Side-chain swaps in an antibody against a peroxiredoxin

The target is a peroxiredoxin from Alphaproteobacteria: MSRPMPDTPAPALSLPLSGGGTWTLNDPKPEHFTMVVFYRGYHCPVCKSYLQALKAVLPKYRDAGFDVIAVSMDDAERAAKTVSEWDLDGLPVGYGLTRAQAEAWGLYLTQAIRDTESAVFSEPGLFWVRADGRLYMAAVANMPWARPDLEFLASKIPFVLQNGYPARGTVS

The starting antibody Fv, numbered sequentially along each chain, is: VH: EVQLVESGGGLVQPGGSLRLSCAASGFTFSNYRMDWVRQAPGKGLEWVADVYPRRGTVIYNQRFKGRFTLSVDRSKNTLYLQMNSLRAEDTAVYYCARRASIPPYFDYWGQGTLVTVSS VL: DIQMTQSPSSLSASVGDRVTITCKASQDGYDTLAWYQQKPGKAPKLLIYSVSRLHTGVPSRFSGSGSGTDFTLTISSLQPEDFATYYCQQMKNKVITFGQGTKVEIK

A model of the two together, with the target as the first chain:
Amino acid sequence: MSRPMPDTPAPALSLPLSGGGTWTLNDPKPEHFTMVVFYRGYHCPVCKSYLQALKAVLPKYRDAGFDVIAVSMDDAERAAKTVSEWDLDGLPVGYGLTRAQAEAWGLYLTQAIRDTESAVFSEPGLFWVRADGRLYMAAVANMPWARPDLEFLASKIPFVLQNGYPARGTVS
Amino acid sequence: EVQLVESGGGLVQPGGSLRLSCAASGFTFSNYRMDWVRQAPGKGLEWVADVYPRRGTVIYNQRFKGRFTLSVDRSKNTLYLQMNSLRAEDTAVYYCARRASIPPYFDYWGQGTLVTVSS
Amino acid sequence: DIQMTQSPSSLSASVGDRVTITCKASQDGYDTLAWYQQKPGKAPKLLIYSVSRLHTGVPSRFSGSGSGTDFTLTISSLQPEDFATYYCQQMKNKVITFGQGTKVEIK
């Protein structure tokens, strides 16, 4: 299993959006970063709370030059339910992440243990990808509740931009 | 191909004003922070100011306290430097440069335009 | 503001020599240091960014190293076209600063 390394090209990513159309990473390029938030799917109540927090903080990230998307292995129907039932209008939600794509991003995969879960789904991941396509930050977890605090991450954006703070973790 | 072309330099008396232009082409202008950097004859490089064209945010070197104004016209992909109350020590070649955001470095420079402040 | 001090201010060397230029920062700039080459009458050209990353098209005889406040540009085998002035640069708290320059003269 490989993991995407900081300060190297991020894996390609293109997938359908809930509500229509196709989303492609860094097309168009963001001002500074694309934040890709991988979540477990419609079955996950902890993901509901996290994506609602993401929507609430979304204007702060956008004002700081971020494009933001939430992504799962869910099908179109489950993604649509996620958007409507979790009140996520205005947050881009991508679906149909393949196993190969999840593995390229270094996400953990889980086999269902409950009737409400998809047969196979990805565990959490949060990435910042620079406008030039290079990976800046990676946070990958195997547990539903082990995710970065979105407000705290947002508070670091001025420091990063004002100092050009480099991606860390670059030793291979 | 990326090109930056400065113009507007010339001879001006102390206390005078001059407006420099930098025409940019070959890249998406709104995606890059743009800078003015100057070099007095026989001296080193000195950062003057920068702007992020999409937001219009300008940051100045404090040495130029209100004498210089950097502006941008996104429709013309052009960067401007308005210089007022010019002094002899402002005599320099003024370069326009494109800056990468993270990490910050200047990957493209114009050939510069000479400003001479002399009585 | 971060102050950048280069050493030496000038040097003379022969073709084939190993040349080392240092840049010292008054405070940590998070290793965002870049190096530029400037020939007489010309605009600066980027050589190295992020301390050690070669810009596209820069010959492999150029290398950068260092961390924290102490940085080095090395030319492993000096060539006639390397006659130039070299500048280091960092940004901190939105402020860009350059070193005062190092002039390299070919004997």
């Amino acid at each position: 299993m490989s993991r995407p390394m900081p300060d190297t090209p991020a894996p390609a990513l293109s997938l359908p959006l809930s509500g229509g159309g196709t989303w492609t990473l860094n097309d168009p390029k963001p001002e500074h970063f694309t934040m890709v938030v991988f979540y477990r799917g419609y079955h996950c109540p902890v993901c509901k709370s996290y994506l609602q927090a993401l929507k609430a903080v979304l204007p702060k990230y956008r004002d700081a030059g971020f494009d933001v998307i939430a992504v799962s292995m869910d099908d179109a129907e489950r993604a649509a339910k996620t958007v409507s039932e979790w009140d996520l209008d205005g947050l881009p939600v991508g679906y149909g992440l393949t196993r190969a794509q999840a593995e390229a991003w270094g996400l953990y995969l889980t086999q269902a243990i409950r009737d409400t879960e998809s047969a196979v789904f990805s565990e959490p991941g949060l990435f910042w990808v620079r406008a030039d396509g290079r990976l800046y930050m990676a946070a990958v977890a195997n547990m539903p509740w082990a995710r970065p605090d979105l407000e705290f991450l947002a508070s670091k954006i001025p420091f990063v931009l004002q100092n050009g703070y480099p991606a860390r973790g670059t030793v291979s | 191909e990326v090109q930056l072309v400065e113009s507007g330099g010339g001879l001006v008396q102390p206390g005078g004003s001059l407006r420099l232009s930098c025409a940019a082409s070959g890249f998406t202008f709104s995606n890059y922070r743009m800078d003015w950097v100057r070099q007095a004859p026989g001296k080193g490089l000195e950062w003057v100011a920068d702007v992020y064209p999409r937001r219009g945010t300008v940051i100045y070197n404090q040495r130029f306290k209100g004498r210089f104004t950097l502006s941008v016209d996104r429709s013309k992909n052009t960067l401007y430097l308005q210089m007022n109350s010019l002094r002899a020590e402002d005599t320099a070649v003024y370069y326009c440069a494109r800056r990468a955001s993270i990490p910050p470095y200047f990957d493209y420079w114009g050939q510069g335009t000479l400003v001479t402040v002399s009585s | 503001d971060i102050q950048m001090t280069q050493s030496p201010s000038s040097l003379s060397a022969s073709v084939g020599d190993r040349v080392t230029i240092t840049c010292k920062a008054s405070q940590d700039g998070y290793d965002t240091l870049a190096w530029y080459q400037q020939k007489p009458g010309k605009a600066p050209k980027l050589l190295i960014y992020s301390v050690s990353r070669l810009h596209t098209g820069v010959p492999s005889r150029f290398s950068g190293s260092g961390s924290g406040t102490d940085f080095t540009l090395t030319i492993s085998s000096l060539q006639p076209e390397d006659f130039a002035t070299y500048y280091c640069q960092q940004m901190k708290n939105k402020v860009i600063t350059f070193g005062q320059g190092t002039k390299v003269e070919i004997k």

All structures and binding effects here are computed estimates that only experiments could confirm.

Does light-chain K94I make the antibody attach better than the starting design, our first template? No, predicted binding is about the same. Lys94, in CDR-L3, rests against target Gln162, and their backbones share a hydrogen bond. Isoleucine preserves both interactions, which suggests that the lysine's charge matters little here. The template stays.

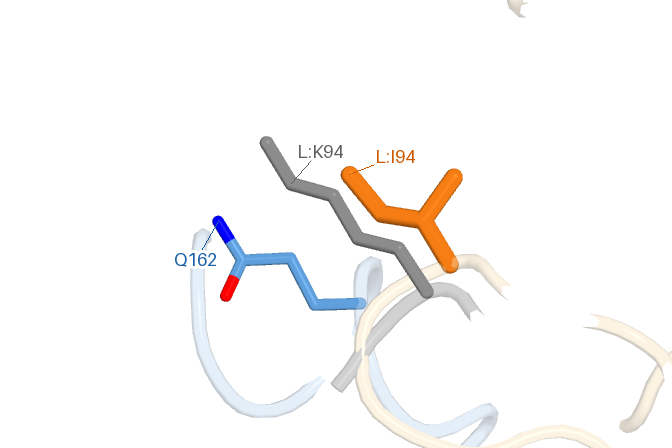
Light-chain K94I beside target Gln162, with the old side chain gray, the new one orange and target residues blue. In every panel, a dashed line is a polar contact in that particular model; the description keeps to bonds found in a majority of the models.

Does the heavy-chain Y52H variant bind less well than the template? Yes, it is predicted to bind less well. Tyr52, in CDR-H2, lies against target Glu31. Histidine's smaller, more polar ring may cover that residue poorly, but the variant cannot be placed reliably on the target, so this is only an inference.

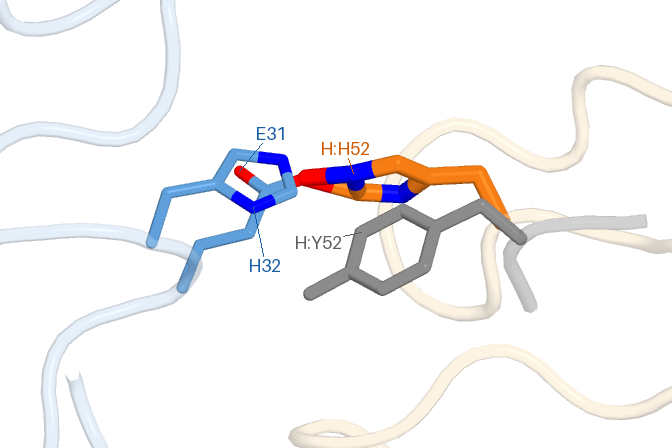
Heavy-chain Y52H with target Glu31 and His32.

Is heavy-chain R54Y better, worse or a tie? Worse, by prediction. Arg54, in the same loop, only grazes target Pro30 and Glu31, and the tyrosine variant yields no dependable bound arrangement. A flexible positive side chain may suit the acidic neighbor better than a rigid ring, though such faint contacts do not settle the matter.

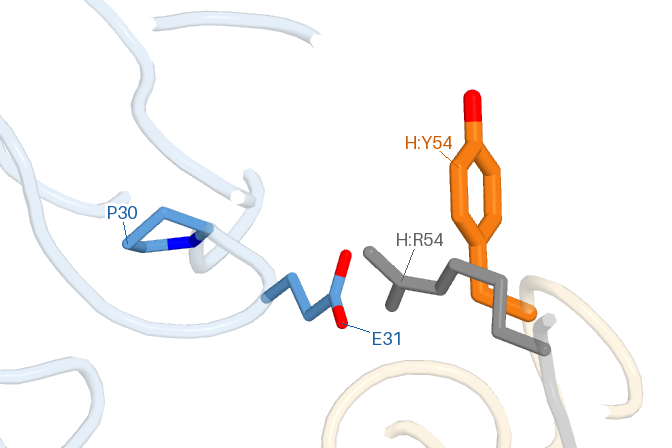
Heavy-chain R54Y with target Pro30 and Glu31.

Is light-chain Y30T favorable or unfavorable for binding? It is computed to be unfavorable. Tyr30, in CDR-L1, lies across target Phe159, Asn163 and Tyr165, a partly aromatic patch well suited to a broad ring. Threonine is probably too short to span it, although the variant's position on the target is uncertain.

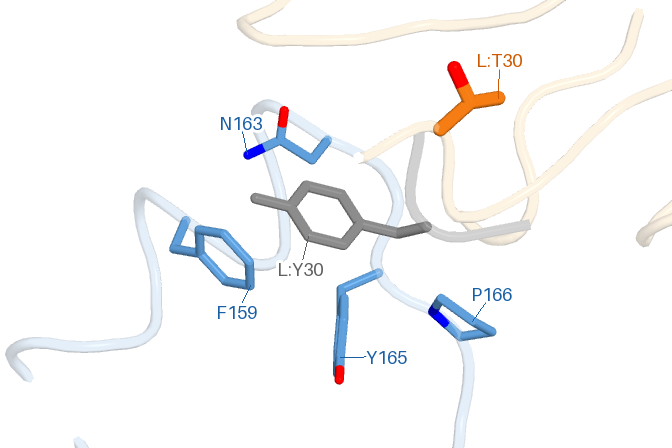
Light-chain Y30T, overlaid on the earlier design's bound position, with target Phe159, Asn163, Tyr165 and Pro166.

Would you expect heavy-chain A100E to loosen the antibody's hold? No, the modelled hold tightens. Ala100, in CDR-H3, has no lasting contact with the target, whereas glutamate reaches target Lys29 and forms a salt bridge. Heavy-chain Asn31 and Tyr32 also settle against that lysine, and heavy-chain Ile102 against target Arg130. The new charge pair seems to draw neighboring residues into the interface. This variant becomes the template.

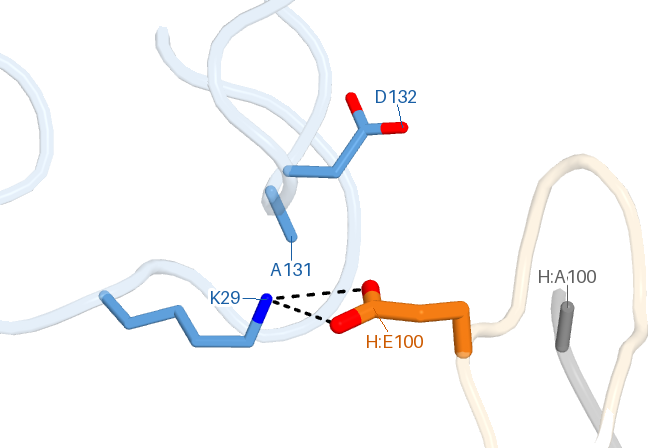
Heavy-chain A100E with target Lys29, Ala131 and Asp132.

Is binding lost with light-chain T32V? Yes, predicted binding declines. Thr32, in CDR-L1, brushes target Asn163, Gly164 and Pro166. Valine, similar in shape but lacking the hydroxyl, sits against Gly164, while heavy-chain Ile102 loses its contact with that glycine. Heavy-chain Ser101 gains a hydrogen bond to the backbone of target Glu31, apparently too little to compensate. A nonpolar group may be a poor match for this stretch of target backbone.

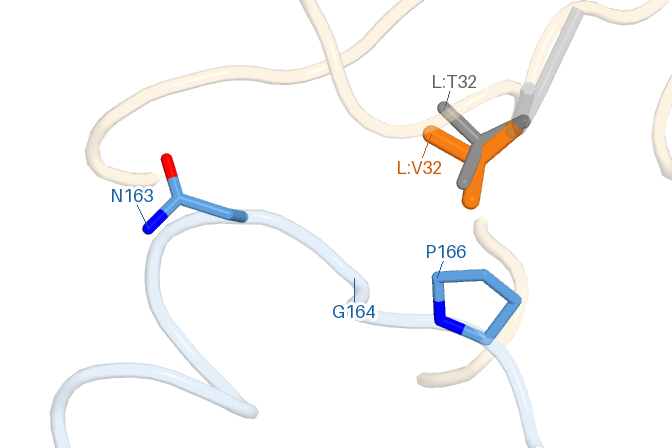
Light-chain T32V with target Asn163, Gly164 and Pro166.

Does light-chain T32G, at the same position, make the antibody attach better? No, it is predicted to attach far less well. Glycine makes no consistent target contact. Heavy-chain Ile102 leaves target Gly164, and light-chain Met91 and Asn93 lose their interactions with target Asn163. New heavy-chain contacts appear at target Pro28 and Lys29, as though the antibody has tilted that way. The threonine side chain, lightly as it touches, probably supports its neighbors, so it stays.

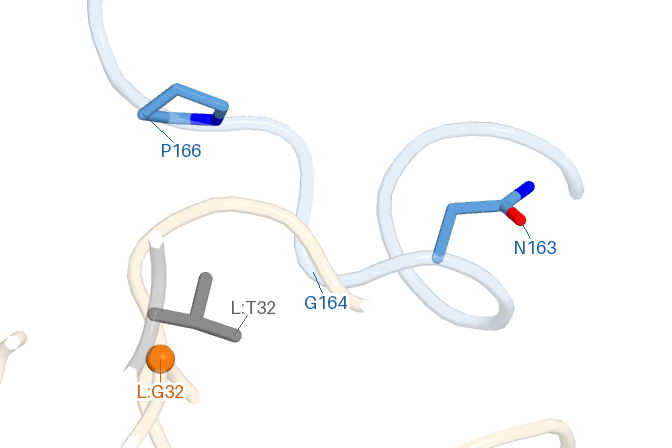
Light-chain T32G with target Asn163, Gly164 and Pro166.

Does the heavy-chain I102P variant bind less well than the template? Yes, far less well in the prediction. Ile102, in CDR-H3, nestles among target Phe33, Arg130, Leu161 and Gly164, and its backbone hydrogen-bonds to Arg130. Proline has less reach, lacks a backbone NH and restricts the loop's shape. Any of these could matter, since no trustworthy complex emerges for the variant.

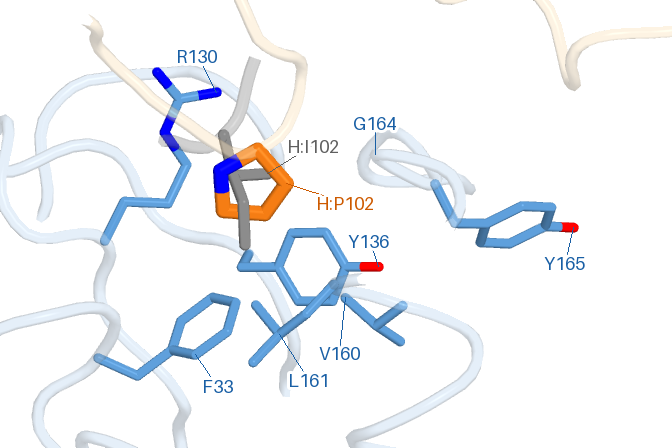
Heavy-chain I102P with target Phe33, Arg130, Leu161, Gly164 and their neighbors.

Would you call heavy-chain I102N better, worse or a tie? It is predicted to be much worse. Asparagine only skims the residues that isoleucine presses against, and the backbone hydrogen bond to target Arg130 disappears. Light-chain Thr32 gains contact with target Gly164, without rescuing the design. Both swaps at 102 suggest that this largely hydrophobic site needs filling with a nonpolar side chain of sufficient size.

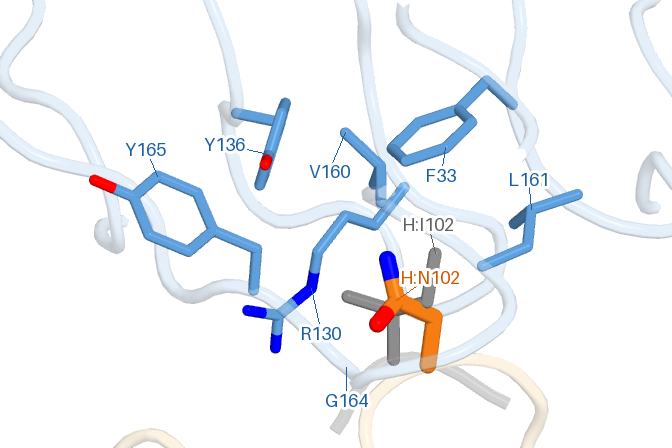
Heavy-chain I102N with target Phe33, Arg130, Val160, Leu161, Gly164 and their neighbors.

Is heavy-chain E100S favorable or unfavorable? Unfavorable, according to the calculation. Serine gives up the salt bridge to target Lys29 and finds no stable partner. Heavy-chain Asn31 and Tyr32 come away from the lysine, and heavy-chain Arg33 loses its salt bridge to target Glu31. Since alanine also trails glutamate here, length and negative charge appear to be what count. Glu100 remains.

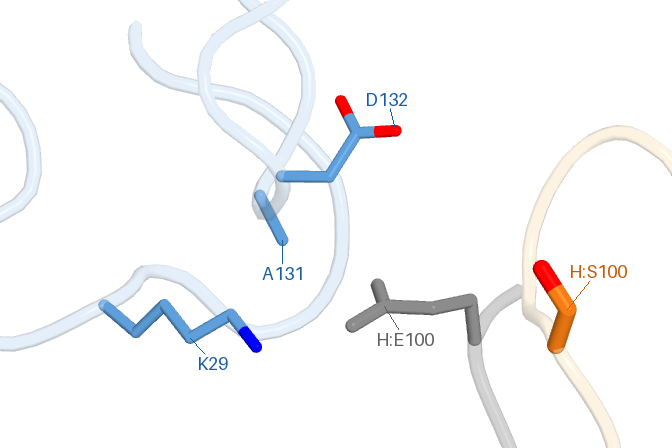
Heavy-chain E100S with target Lys29, Ala131 and Asp132.

Should light-chain G29V loosen the hold? Yes, it is expected to loosen. Gly29, in CDR-L1, lies just within reach of target Asn163, and valine keeps no regular contact. Light-chain Met91 and Asn93 let go of Asn163, and heavy-chain Ile102 lets go of target Gly164. The heavy chain gains polar contacts, including a salt bridge from its Arg54 to target Asp67, yet these seem a poor trade. Glycine may permit a loop shape that branched valine resists.

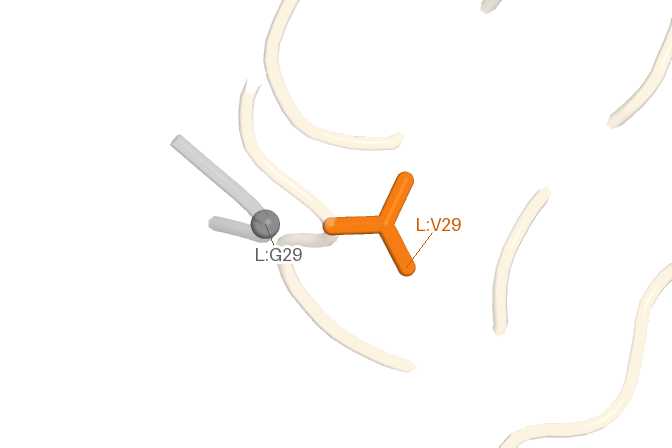
Light-chain G29V, with no target residue near enough to be drawn.

Does heavy-chain R33F cost any binding? No, predicted binding improves. Arg33, in CDR-H1, forms a salt bridge with target Glu31, and phenylalanine replaces it by lying against both Glu31 and target His32. Light-chain Thr32 gains contact with target Gly164, while heavy-chain Ile102 loses its packing against target Arg130. Heavy-chain Arg55 already pairs with Glu31, so a ring that covers surface may be worth more than another positive charge. This variant is the new template.

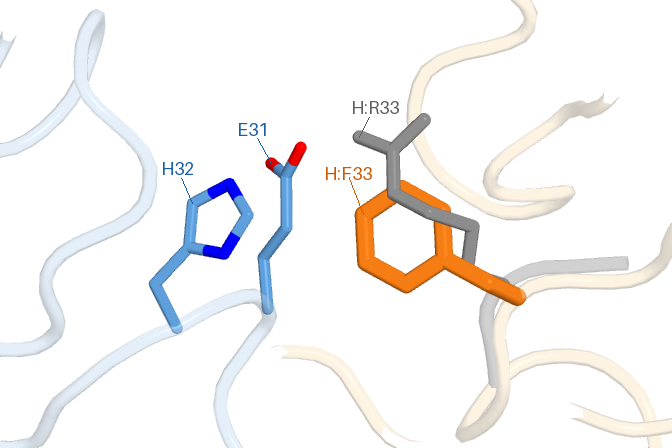
Heavy-chain R33F with target Glu31 and His32.

Does the antibody attach better after heavy-chain Y32E? No, the computed attachment is about as before. Tyr32, in CDR-H1, leans on target Lys29, and glutamate keeps that contact while adding a salt bridge. However, heavy-chain Asn31 leaves the lysine, and heavy-chain Arg54 loses its hydrogen bond to the lysine's backbone. Even with new packing at target Arg130 and Arg134, gains and losses seem to cancel, perhaps because heavy-chain Glu100 already satisfies the lysine's charge. The template keeps Tyr32.

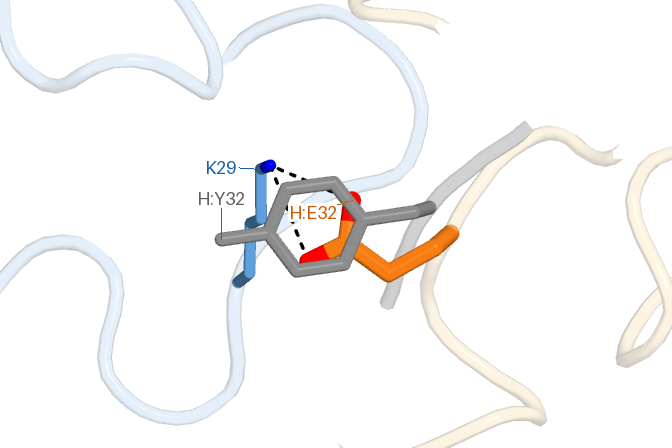
Heavy-chain Y32E with target Lys29.

Does the heavy-chain R55E variant bind less well than the template? Yes, the predicted loss is large. Arg55, in CDR-H2, forms a salt bridge with target Glu31 and a hydrogen bond to the backbone of target Asp63. Glutamate loses both and puts a negative charge next to Glu31, so attraction probably turns into repulsion. Light-chain Arg53 gains packing against target Arg134, but that does not make up the difference.

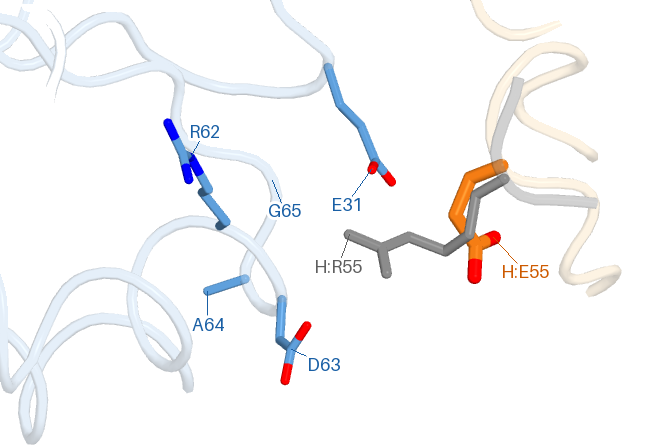
Heavy-chain R55E with target Glu31, Arg62, Asp63, Ala64 and Gly65.

Is light-chain T32N better, worse or a tie? Better, in the model. In the current template, Thr32 rests on target Gly164, whereas asparagine hydrogen-bonds to the backbone of target Asn163. Heavy-chain Pro103 also comes against target Arg130, and light-chain Arg53 against target Arg134. Set beside valine and glycine, which were tried on an earlier template, this suggests that the position rewards a polar side chain long enough to reach the target's backbone. The swap is kept.

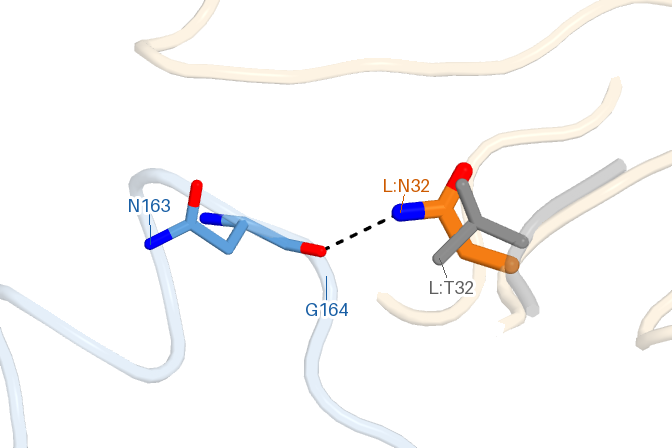
Light-chain T32N with target Asn163 and Gly164.

The best design overall carries heavy-chain R33F+A100E and light-chain T32N. It is predicted to bind far better than the starting antibody, and its interface is modelled with confidence.

Its sequence is: VH: EVQLVESGGGLVQPGGSLRLSCAASGFTFSNYFMDWVRQAPGKGLEWVADVYPRRGTVIYNQRFKGRFTLSVDRSKNTLYLQMNSLRAEDTAVYYCARRESIPPYFDYWGQGTLVTVSS VL: DIQMTQSPSSLSASVGDRVTITCKASQDGYDNLAWYQQKPGKAPKLLIYSVSRLHTGVPSRFSGSGSGTDFTLTISSLQPEDFATYYCQQMKNKVITFGQGTKVEIK

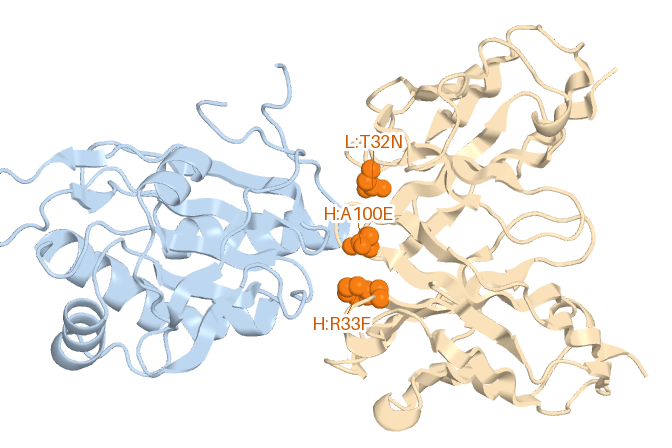
The whole final complex, with the target pale blue, the antibody pale orange and the side chains that differ from the start as orange spheres.

So what does this target want from a binder? Along its loop from Lys29 to His32, the predictions favor a glutamate at heavy-chain 100 to meet Lys29, an arginine at heavy-chain 55 to meet Glu31, and aromatic rings at heavy-chain 33 and 52, with Arg54 retained alongside. They favor hydrophobic isoleucine at heavy-chain 102, between target Phe33 and Leu161. Along target Phe159 to Tyr165, they favor a broad tyrosine at light-chain 30, a hydrogen-bonding asparagine at light-chain 32 and glycine at light-chain 29. Light-chain 94 tolerates isoleucine, and another acid near target Lys29 brings no net gain.

The predictions argue against a negative charge facing target Glu31, proline or asparagine at heavy-chain 102, and smaller replacements for heavy-chain Tyr52 or light-chain Tyr30. They also discourage CDR-L1 swaps that cost neighboring residues their contacts with target Asn163 and Gly164, even when new contacts appear elsewhere.